The target is a MerR family transcriptional regulator from Pseudomonadota.

Target sequence: MRRPRSPLHVEAMLDDLWLDMDALCRAAGVDAGWVRMRTAEGLLPAPPLGARDEGRFDAALLRRVRRMALLERDFDAVPELAALVADMEAEIERLRRRLDALAGLGWDEPR

Starting nanobody, numbered sequentially along the chain: QVQLVESGGGLVQAGGSLRLSCAASGNLGSFQRMGWYRQTPGSQRELVATIVVFSDDNAGNTNYVDSVKGRFTISGDNAKNTVYLQMSSLKPEDTAVYYCNLLDYPDGTVDEYLYWGQGTQVTVSS

The predicted pose of the binder on its target:
């Protein structure tokens, strides 16, 4: 079974992921310099003000980093273009979830 | 494609211990997050613990819900594609159906695939 039918249930469970920098880099096939450079360029979210630990990355950040790395590697996208594509894909997924939620009000299993 | 087989549940007295196992079989990428969740009747499924697993070593980030910190330990065995939940100092409120899940991150794509086990009952008597 690939995914549960309920998007909200899946999101809650998947969003409990956290990674340190080493795990993020290994999972995405990048190094810490790659991550820090794109963070400094505003293409990845900066740590919260006052944070001293760079090693708390969530599932949303992992998805973005994996996507940006793939685009830079496979399509020779410059970092700014990779970030733009990742932004557009995240917005498309957000809109699809909203549409599924609206469709689910009347089209899920018999009531 | 990927199957998860849970074992190790059962009845235990309060203060006792159990070890749950979750064995994964099938074609997996090089990176997974595995986890244990639990559910009581009438409640939503709750996170218990997660571990990050890489095919080339046993190290991984772990996370625990506050109510089990210091009592439960999640660990992995890459050679067996298996994750364990060692539960100690069990309390009646730990009684639930425990589910293993696996989130696979296939190499060379941005796809994510989520798999669930069937669940194993843990009952802690007072």
């Amino acid at each position: 079974m690939r995914r549960p039918r309920s998007p909200l249930h899946v999101e809650a469970m998947l969003d409990d992921l956290w990674l340190d920098m080493d795990a993020l880099c290994r999972a995405a096939g990048v190094d810490a310099g790659w991550v820090r450079m794109r963070t400094a360029e505003g293409l990845l979210p900066a740590p919260p003000l006052g944070a001293r630990d760079e090693g708390r990355f969530d599932a949303a950040l992992l998805r973005r980093v994996r996507r940006m790395a793939l685009l830079e590697r496979d399509f020779d996208a410059v970092p700014e273009l990779a970030a733009l594509v990742a932004d557009m894909e995240a917005e498309i997924e957000r809109l699809r979830r909203r549409l599924d939620a609206l469709a689910g009000l009347g089209w899920d299993e018999p009531r | 494609q990927v199957q998860l087989v849970e074992s190790g549940g059962g009845l235990v007295q309060a203060g006792g211990s159990l070890r749950l196992s979750c064995a994964a079989s099938g074609n997996l990428g090089s990176f997974q997050r595995m986890g244990w969740y639990r559910q009581t009747p009438g409640s939503q499924r709750e996170l218990v613990a997660t571990i990050v697993v890489f095919s080339d070593d046993n190290a991984g980030n772990t996370n625990y819900v506050d109510s089990v910190k210091g009592r439960f330990t999640i660990s992995g065995d890459n050679a067996k594609n298996t994750v364990y939940l060692q539960m100690s100092s069990l309390k009646p409120e730990d009684t639930a159906v425990y589910y293993c899940n696996l989130l696979d991150y296939p190499d060379g794509t941005v796809d994510e695939y989520l798999y669930w086990g069937q669940g194993t009952q843990v009952t802690v008597s007072s």

All structures and changes in binding described here are computed predictions, not measurements.

## Step 1: F54Y

The binder's F54, in CDR2, packs against A23, R26 and A27 on a target helix, and F54Y adds a hydroxyl to its ring. The mutation ranks about level with the starting design, which remains the baseline.

Y54 hydrogen-bonds to the target's D22 and keeps R26, but leaves both alanines. The pose shifts, and among other changes the binder's F31 trades target L62 for A23. The gains and losses appear to cancel.

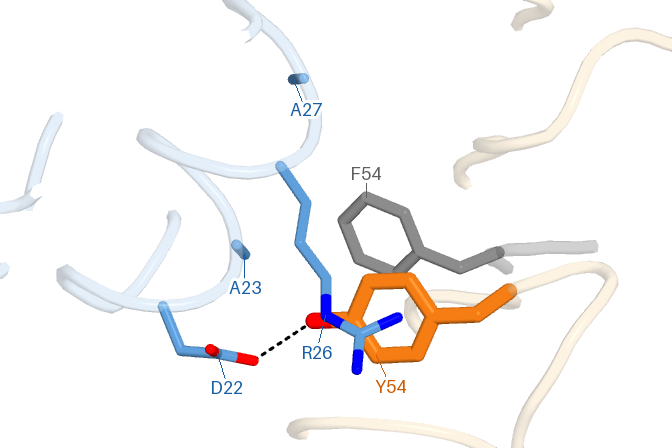
F54Y is shown with the old side chain in gray, the new one in orange, and target residues D22, A23, R26 and A27 in blue. Each close-up shows one of several predicted models, with close polar atoms joined by dashes; the text goes by what most predictions agree on, which may be fewer bonds.

## Step 2: F54D

F54D replaces the same ring, which covers target A23, R26 and A27, with a short acid. This is computed to be unfavorable.

No reliable pose emerges. Aspartate could in principle pair with the arginine, but it offers little to two alanines, so the patch probably needs a broad nonpolar face.

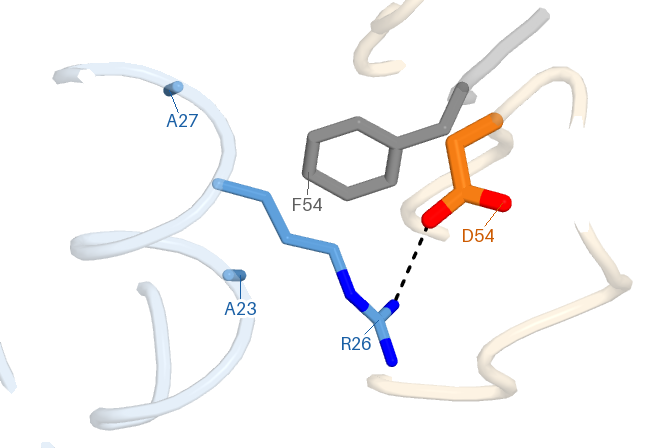
F54D is shown with target A23, R26 and A27.

## Step 3: Y105E

In CDR3, the binder's Y105 rests on the target's L62 and R66. Y105E is predicted to diminish binding.

The complex cannot be placed with confidence. A nearby arginine does not necessarily call for an acid: its long side chain is also a packing surface, and glutamate likely replaces the ring poorly there.

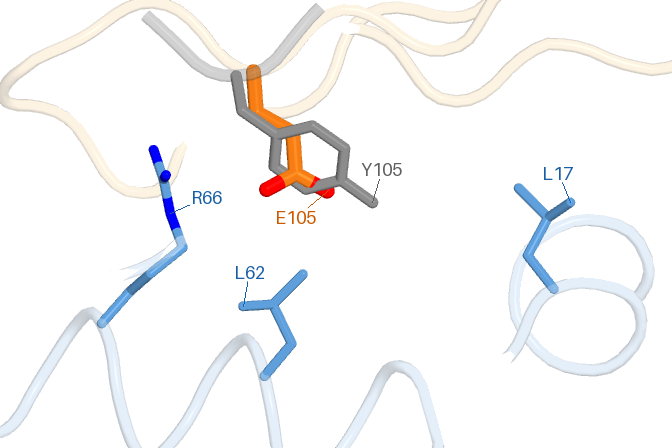
Y105E is shown with target L17, L62 and R66.

## Step 4: F31Q

The binder's F31, in CDR1, touches the target's L19, A27 and L62. With F31Q, the modelled interaction gets much weaker.

There is no dependable pose to inspect. All three of the ring's partners are nonpolar, which suggests a hydrophobic anchor that a flexible, polar amide cannot supply.

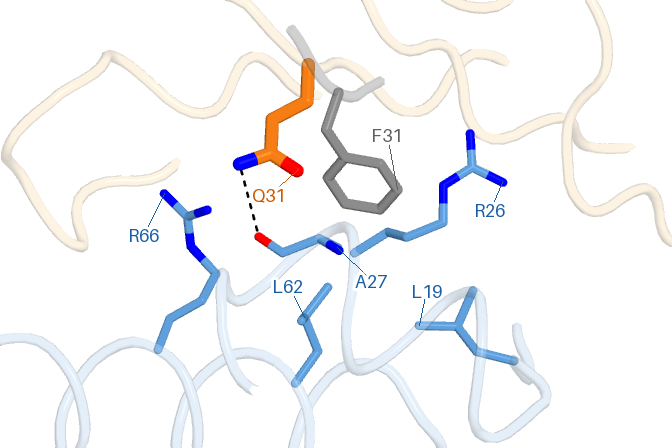
F31Q is shown with target L19, R26, A27, L62 and R66.

## Step 5: Y105I

Y105I puts a branched aliphatic side chain where the binder's tyrosine meets target L62 and R66. The design ranks lower than the baseline.

Its binding geometry is uncertain. Hydrophobicity alone is evidently not enough, perhaps because isoleucine is shorter than the ring and bulky near the backbone.

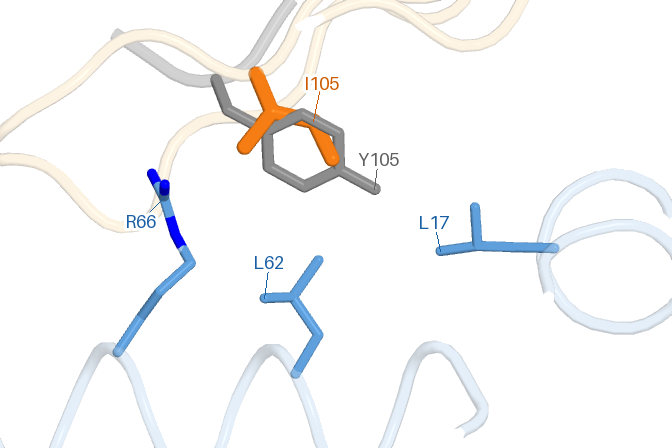
Y105I is shown with target L17, L62 and R66.

## Step 6: L114N

The binder's L114, in CDR3, only grazes the target's V10 and L14. L114N leaves predicted binding essentially unchanged, and the baseline stays.

Asparagine brushes target V10 and M13 just as lightly. The leucine probably buries too little surface for a polar replacement to matter.

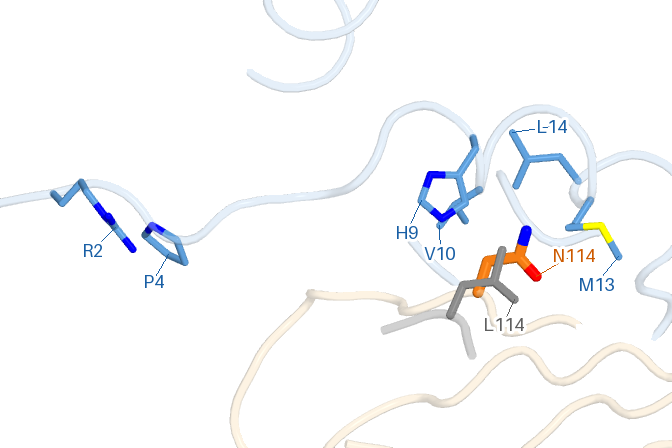
L114N is shown with target R2, P4, H9, V10, M13 and L14.

## Step 7: D57E

D57E lengthens a CDR2 acid that forms a salt bridge with the target's R26. The mutation is computed to be neutral and is not kept.

E57 retains the bridge and also packs against the arginine. Since both residues are flexible, the charge pair can likely absorb an extra methylene.

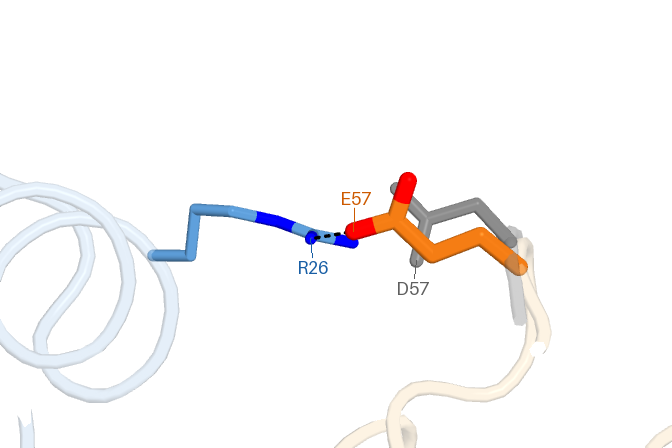
D57E is shown with target R26.

## Step 8: L114M

L114M places a longer, more flexible side chain at the binder's light contact with target V10 and L14. The modelled interaction is about as strong as before, so leucine stays.

Methionine does pack against the target's V10 and M13. A closer contact need not pay, perhaps because this one lies at the margin of the interface.

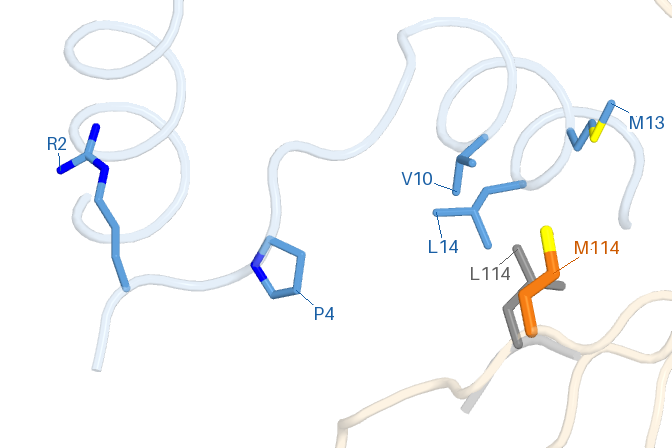
L114M is shown with target R2, P4, V10, M13 and L14.

## Step 9: Y105L

Y105L exchanges the binder's ring on target L62 and R66 for leucine. It ranks alongside the baseline without replacing it.

L105 makes only glancing contact with those residues, and the pose shifts. The binder's G108 gains a backbone hydrogen bond to target R73 and its W116 reaches target L8, while its F31 loses L62. The new contacts may compensate for the ring, though they do not explain why isoleucine fares differently.

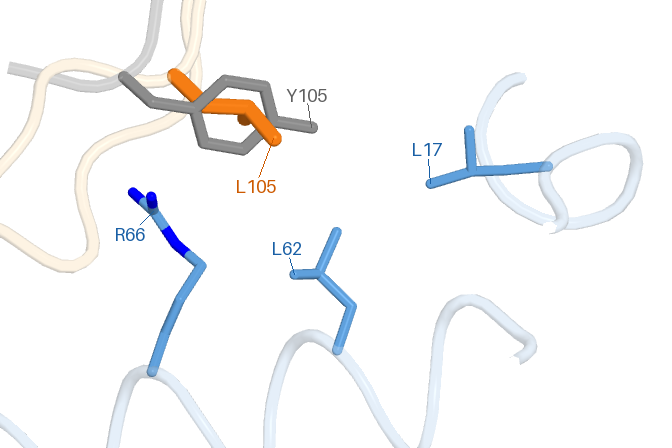
Y105L is shown with target L17, L62 and R66.

## Step 10: Y105N

With Y105N, a small amide takes over from the tyrosine that packs on target L62 and R66. The modelled interaction gets weaker.

No trustworthy pose is found. Asparagine is both short and polar, so it probably leaves the leucine and the arginine's carbon chain uncovered.

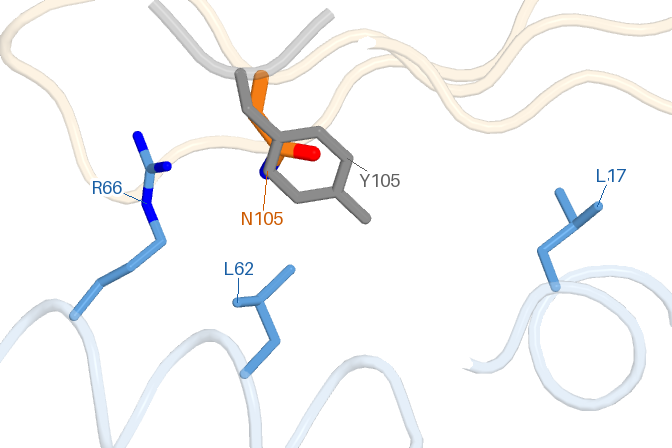
Y105N is shown with target L17, L62 and R66.

## Step 11: Y113W

The binder's Y113, in CDR3, has no consistent contact with the target. Y113W has no clear effect on predicted binding and is set aside.

Tryptophan finds no lasting partner either. A larger ring presumably adds little when it has no target surface to lie against.

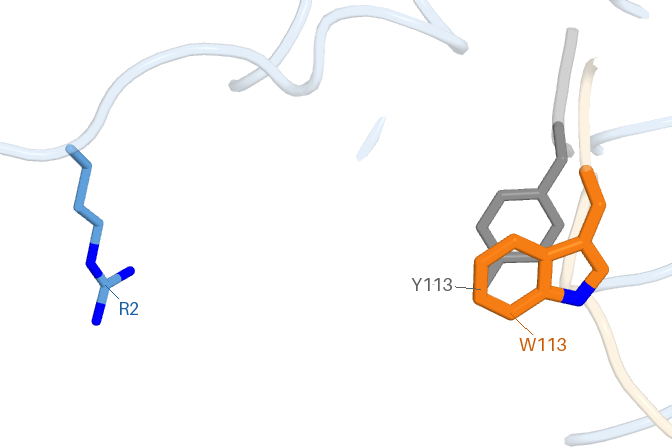
Y113W is shown with target R2.

## Step 12: Y113H

Y113H tries a smaller, more polar ring in place of the same unengaged tyrosine. The ranking hardly moves, and the baseline is retained.

Histidine also makes no stable contact. Similar results for rings of different sizes suggest that this position contributes little to recognition.

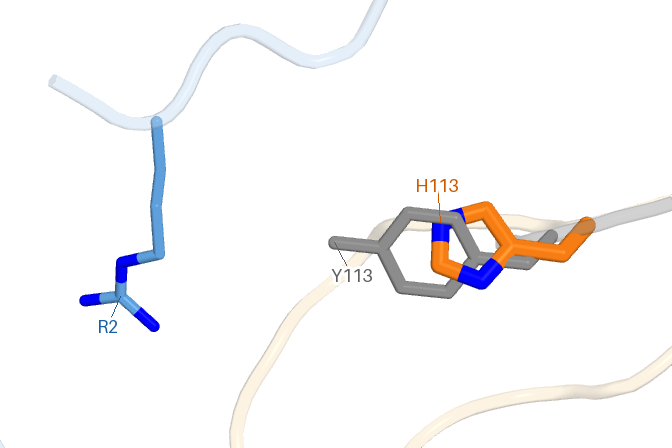
Y113H is shown with target R2.

## Step 13: Y105Q

Y105Q substitutes a longer amide for the binder's tyrosine against target L62 and R66. The change is computed to be unfavorable.

Q105 only skims the two residues. Like glutamate and asparagine, it seems unable to stand in for the ring's nonpolar surface.

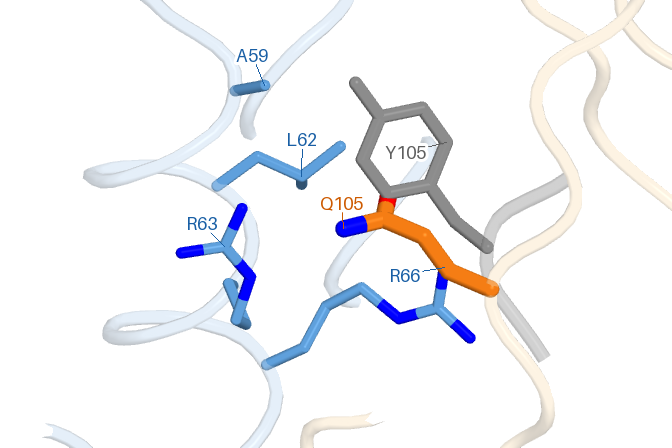
Y105Q is shown with target A59, L62, R63 and R66, with the old binder laid onto the new pose.

## Step 14: F31W

F31W enlarges the CDR1 ring that touches target L19, A27 and L62. Predicted binding holds steady, and phenylalanine remains in the baseline.

W31 keeps A27 and L62 and hydrogen-bonds to the backbone of A27, but loses L19. The binder's N61 also gains a hydrogen bond to the backbone of target D20. Taken with F31Q, this suggests that the site needs a large hydrophobic group and accepts either ring.

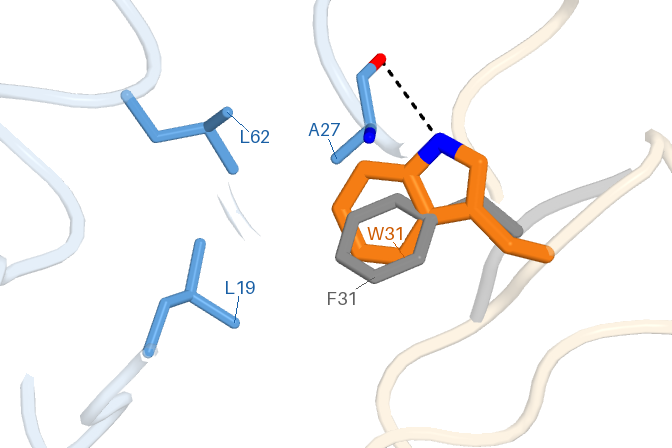
F31W is shown with target L19, A27 and L62.

## Step 15: L114F

L114F brings an aromatic ring to the spot where the binder's leucine brushes target V10 and L14. This is computed to be neither favorable nor unfavorable, and it is not carried forward.

F114 packs on V10, and the bond between binder N61 and the target's D20 backbone appears again. With amide, aliphatic and aromatic side chains ranking alike, the position looks permissive.

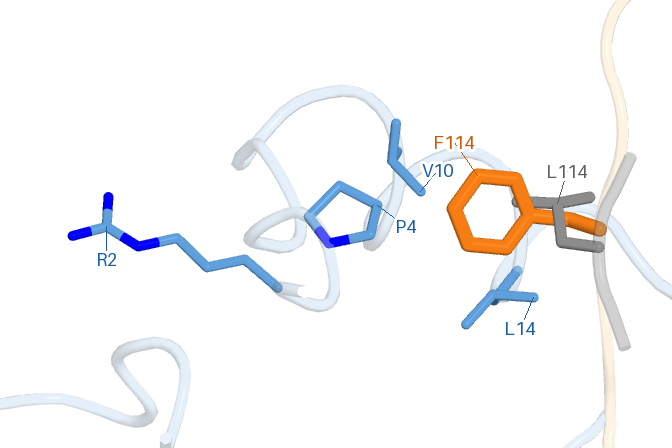
L114F is shown with target R2, P4, V10 and L14.

## Step 16: Y105F

Y105F removes just the hydroxyl from the binder's ring on target L62 and R66. The mutation is predicted to boost binding, and this design becomes the baseline.

F105 keeps R66 and now packs on target L14, while the binder's R33 gains contact with target M13. The ring probably preserves the flat surface that the other substitutions lack, and without its hydroxyl it can settle more easily beside a leucine.

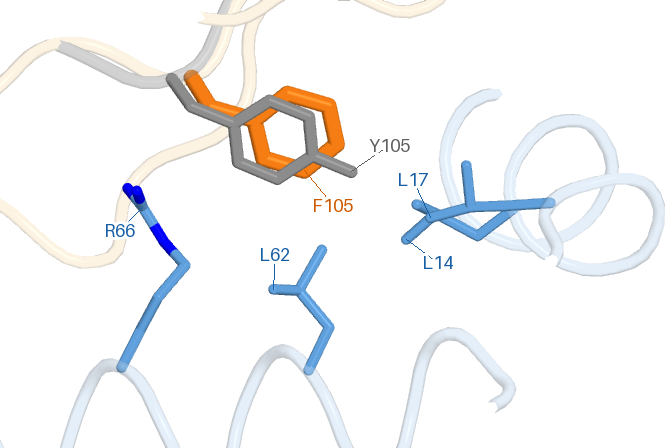
Y105F is shown with target L14, L17, L62 and R66.

## Step 17: R33V

In the Y105F baseline, CDR1 residue R33 packs on the target's M13 and L17 and hydrogen-bonds to the M13 backbone. R33V makes the modelled interaction much stronger, and it is kept.

V33 packs on M13 alone, and the pose shifts. The binder's Y37 now packs on target H9 and hydrogen-bonds to its backbone, and binder N61 bonds to the backbone of target W18. Some packing is lost, including binder L47 on target D16. Removing a bulky, charged group from nonpolar surroundings likely lets the surfaces fit better, outweighing the lost hydrogen bond.

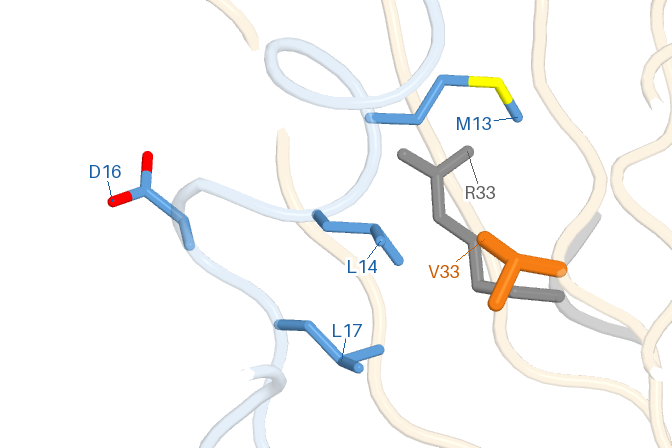
R33V is shown with target M13, L14, D16 and L17.

## What the target wants from a binder

The best design carries Y105F and R33V. It ranks far higher than the start, and its interface is predicted with confidence.

Final sequence: QVQLVESGGGLVQAGGSLRLSCAASGNLGSFQVMGWYRQTPGSQRELVATIVVFSDDNAGNTNYVDSVKGRFTISGDNAKNTVYLQMSSLKPEDTAVYYCNLLDFPDGTVDEYLYWGQGTQVTVSS

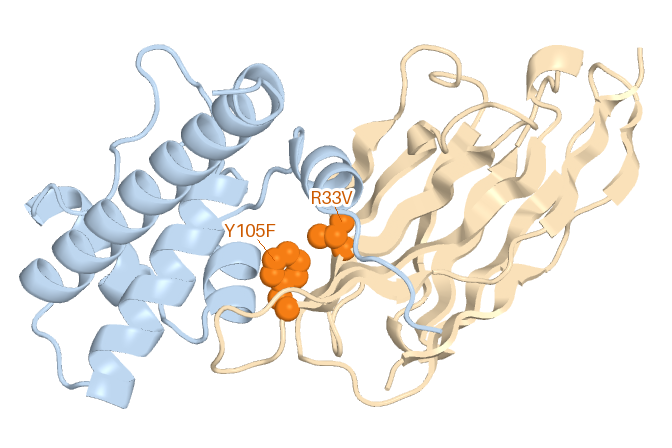
The final complex is shown with the target in pale blue, the binder in pale orange, and the side chains that differ from the start as orange spheres.

The predictions favor a nonpolar core supported by three aromatic binder residues. Position 31 covers target A27 and L62, and position 54 covers target A23 and R26. Phenylalanine suits both, with tryptophan an equal at 31 and tyrosine at 54. At 105, against target L14, L62 and R66, phenylalanine is preferred over every other residue tried.

At binder position 33, compact valine is favored over arginine, although no other residue is tested. It joins the binder's Y37, L47, T50, N101 and L103 around target M13.

Charge pairs accompany this core in the model. The binder's D56 and D57 meet target R26, with glutamate also accepted at 57, and its E112 meets target R63. The CDR3 backbone hydrogen-bonds to target R66 and R73. Binder positions 113 and 114 tolerate the substitutions tried but gain nothing from them.

The predictions argue against replacing the three rings with acids or amides, even beside a target arginine, and against isoleucine at 105. They also caution against judging a mutation by added hydrogen bonds, since the largest computed gain comes from a side chain that gives one up.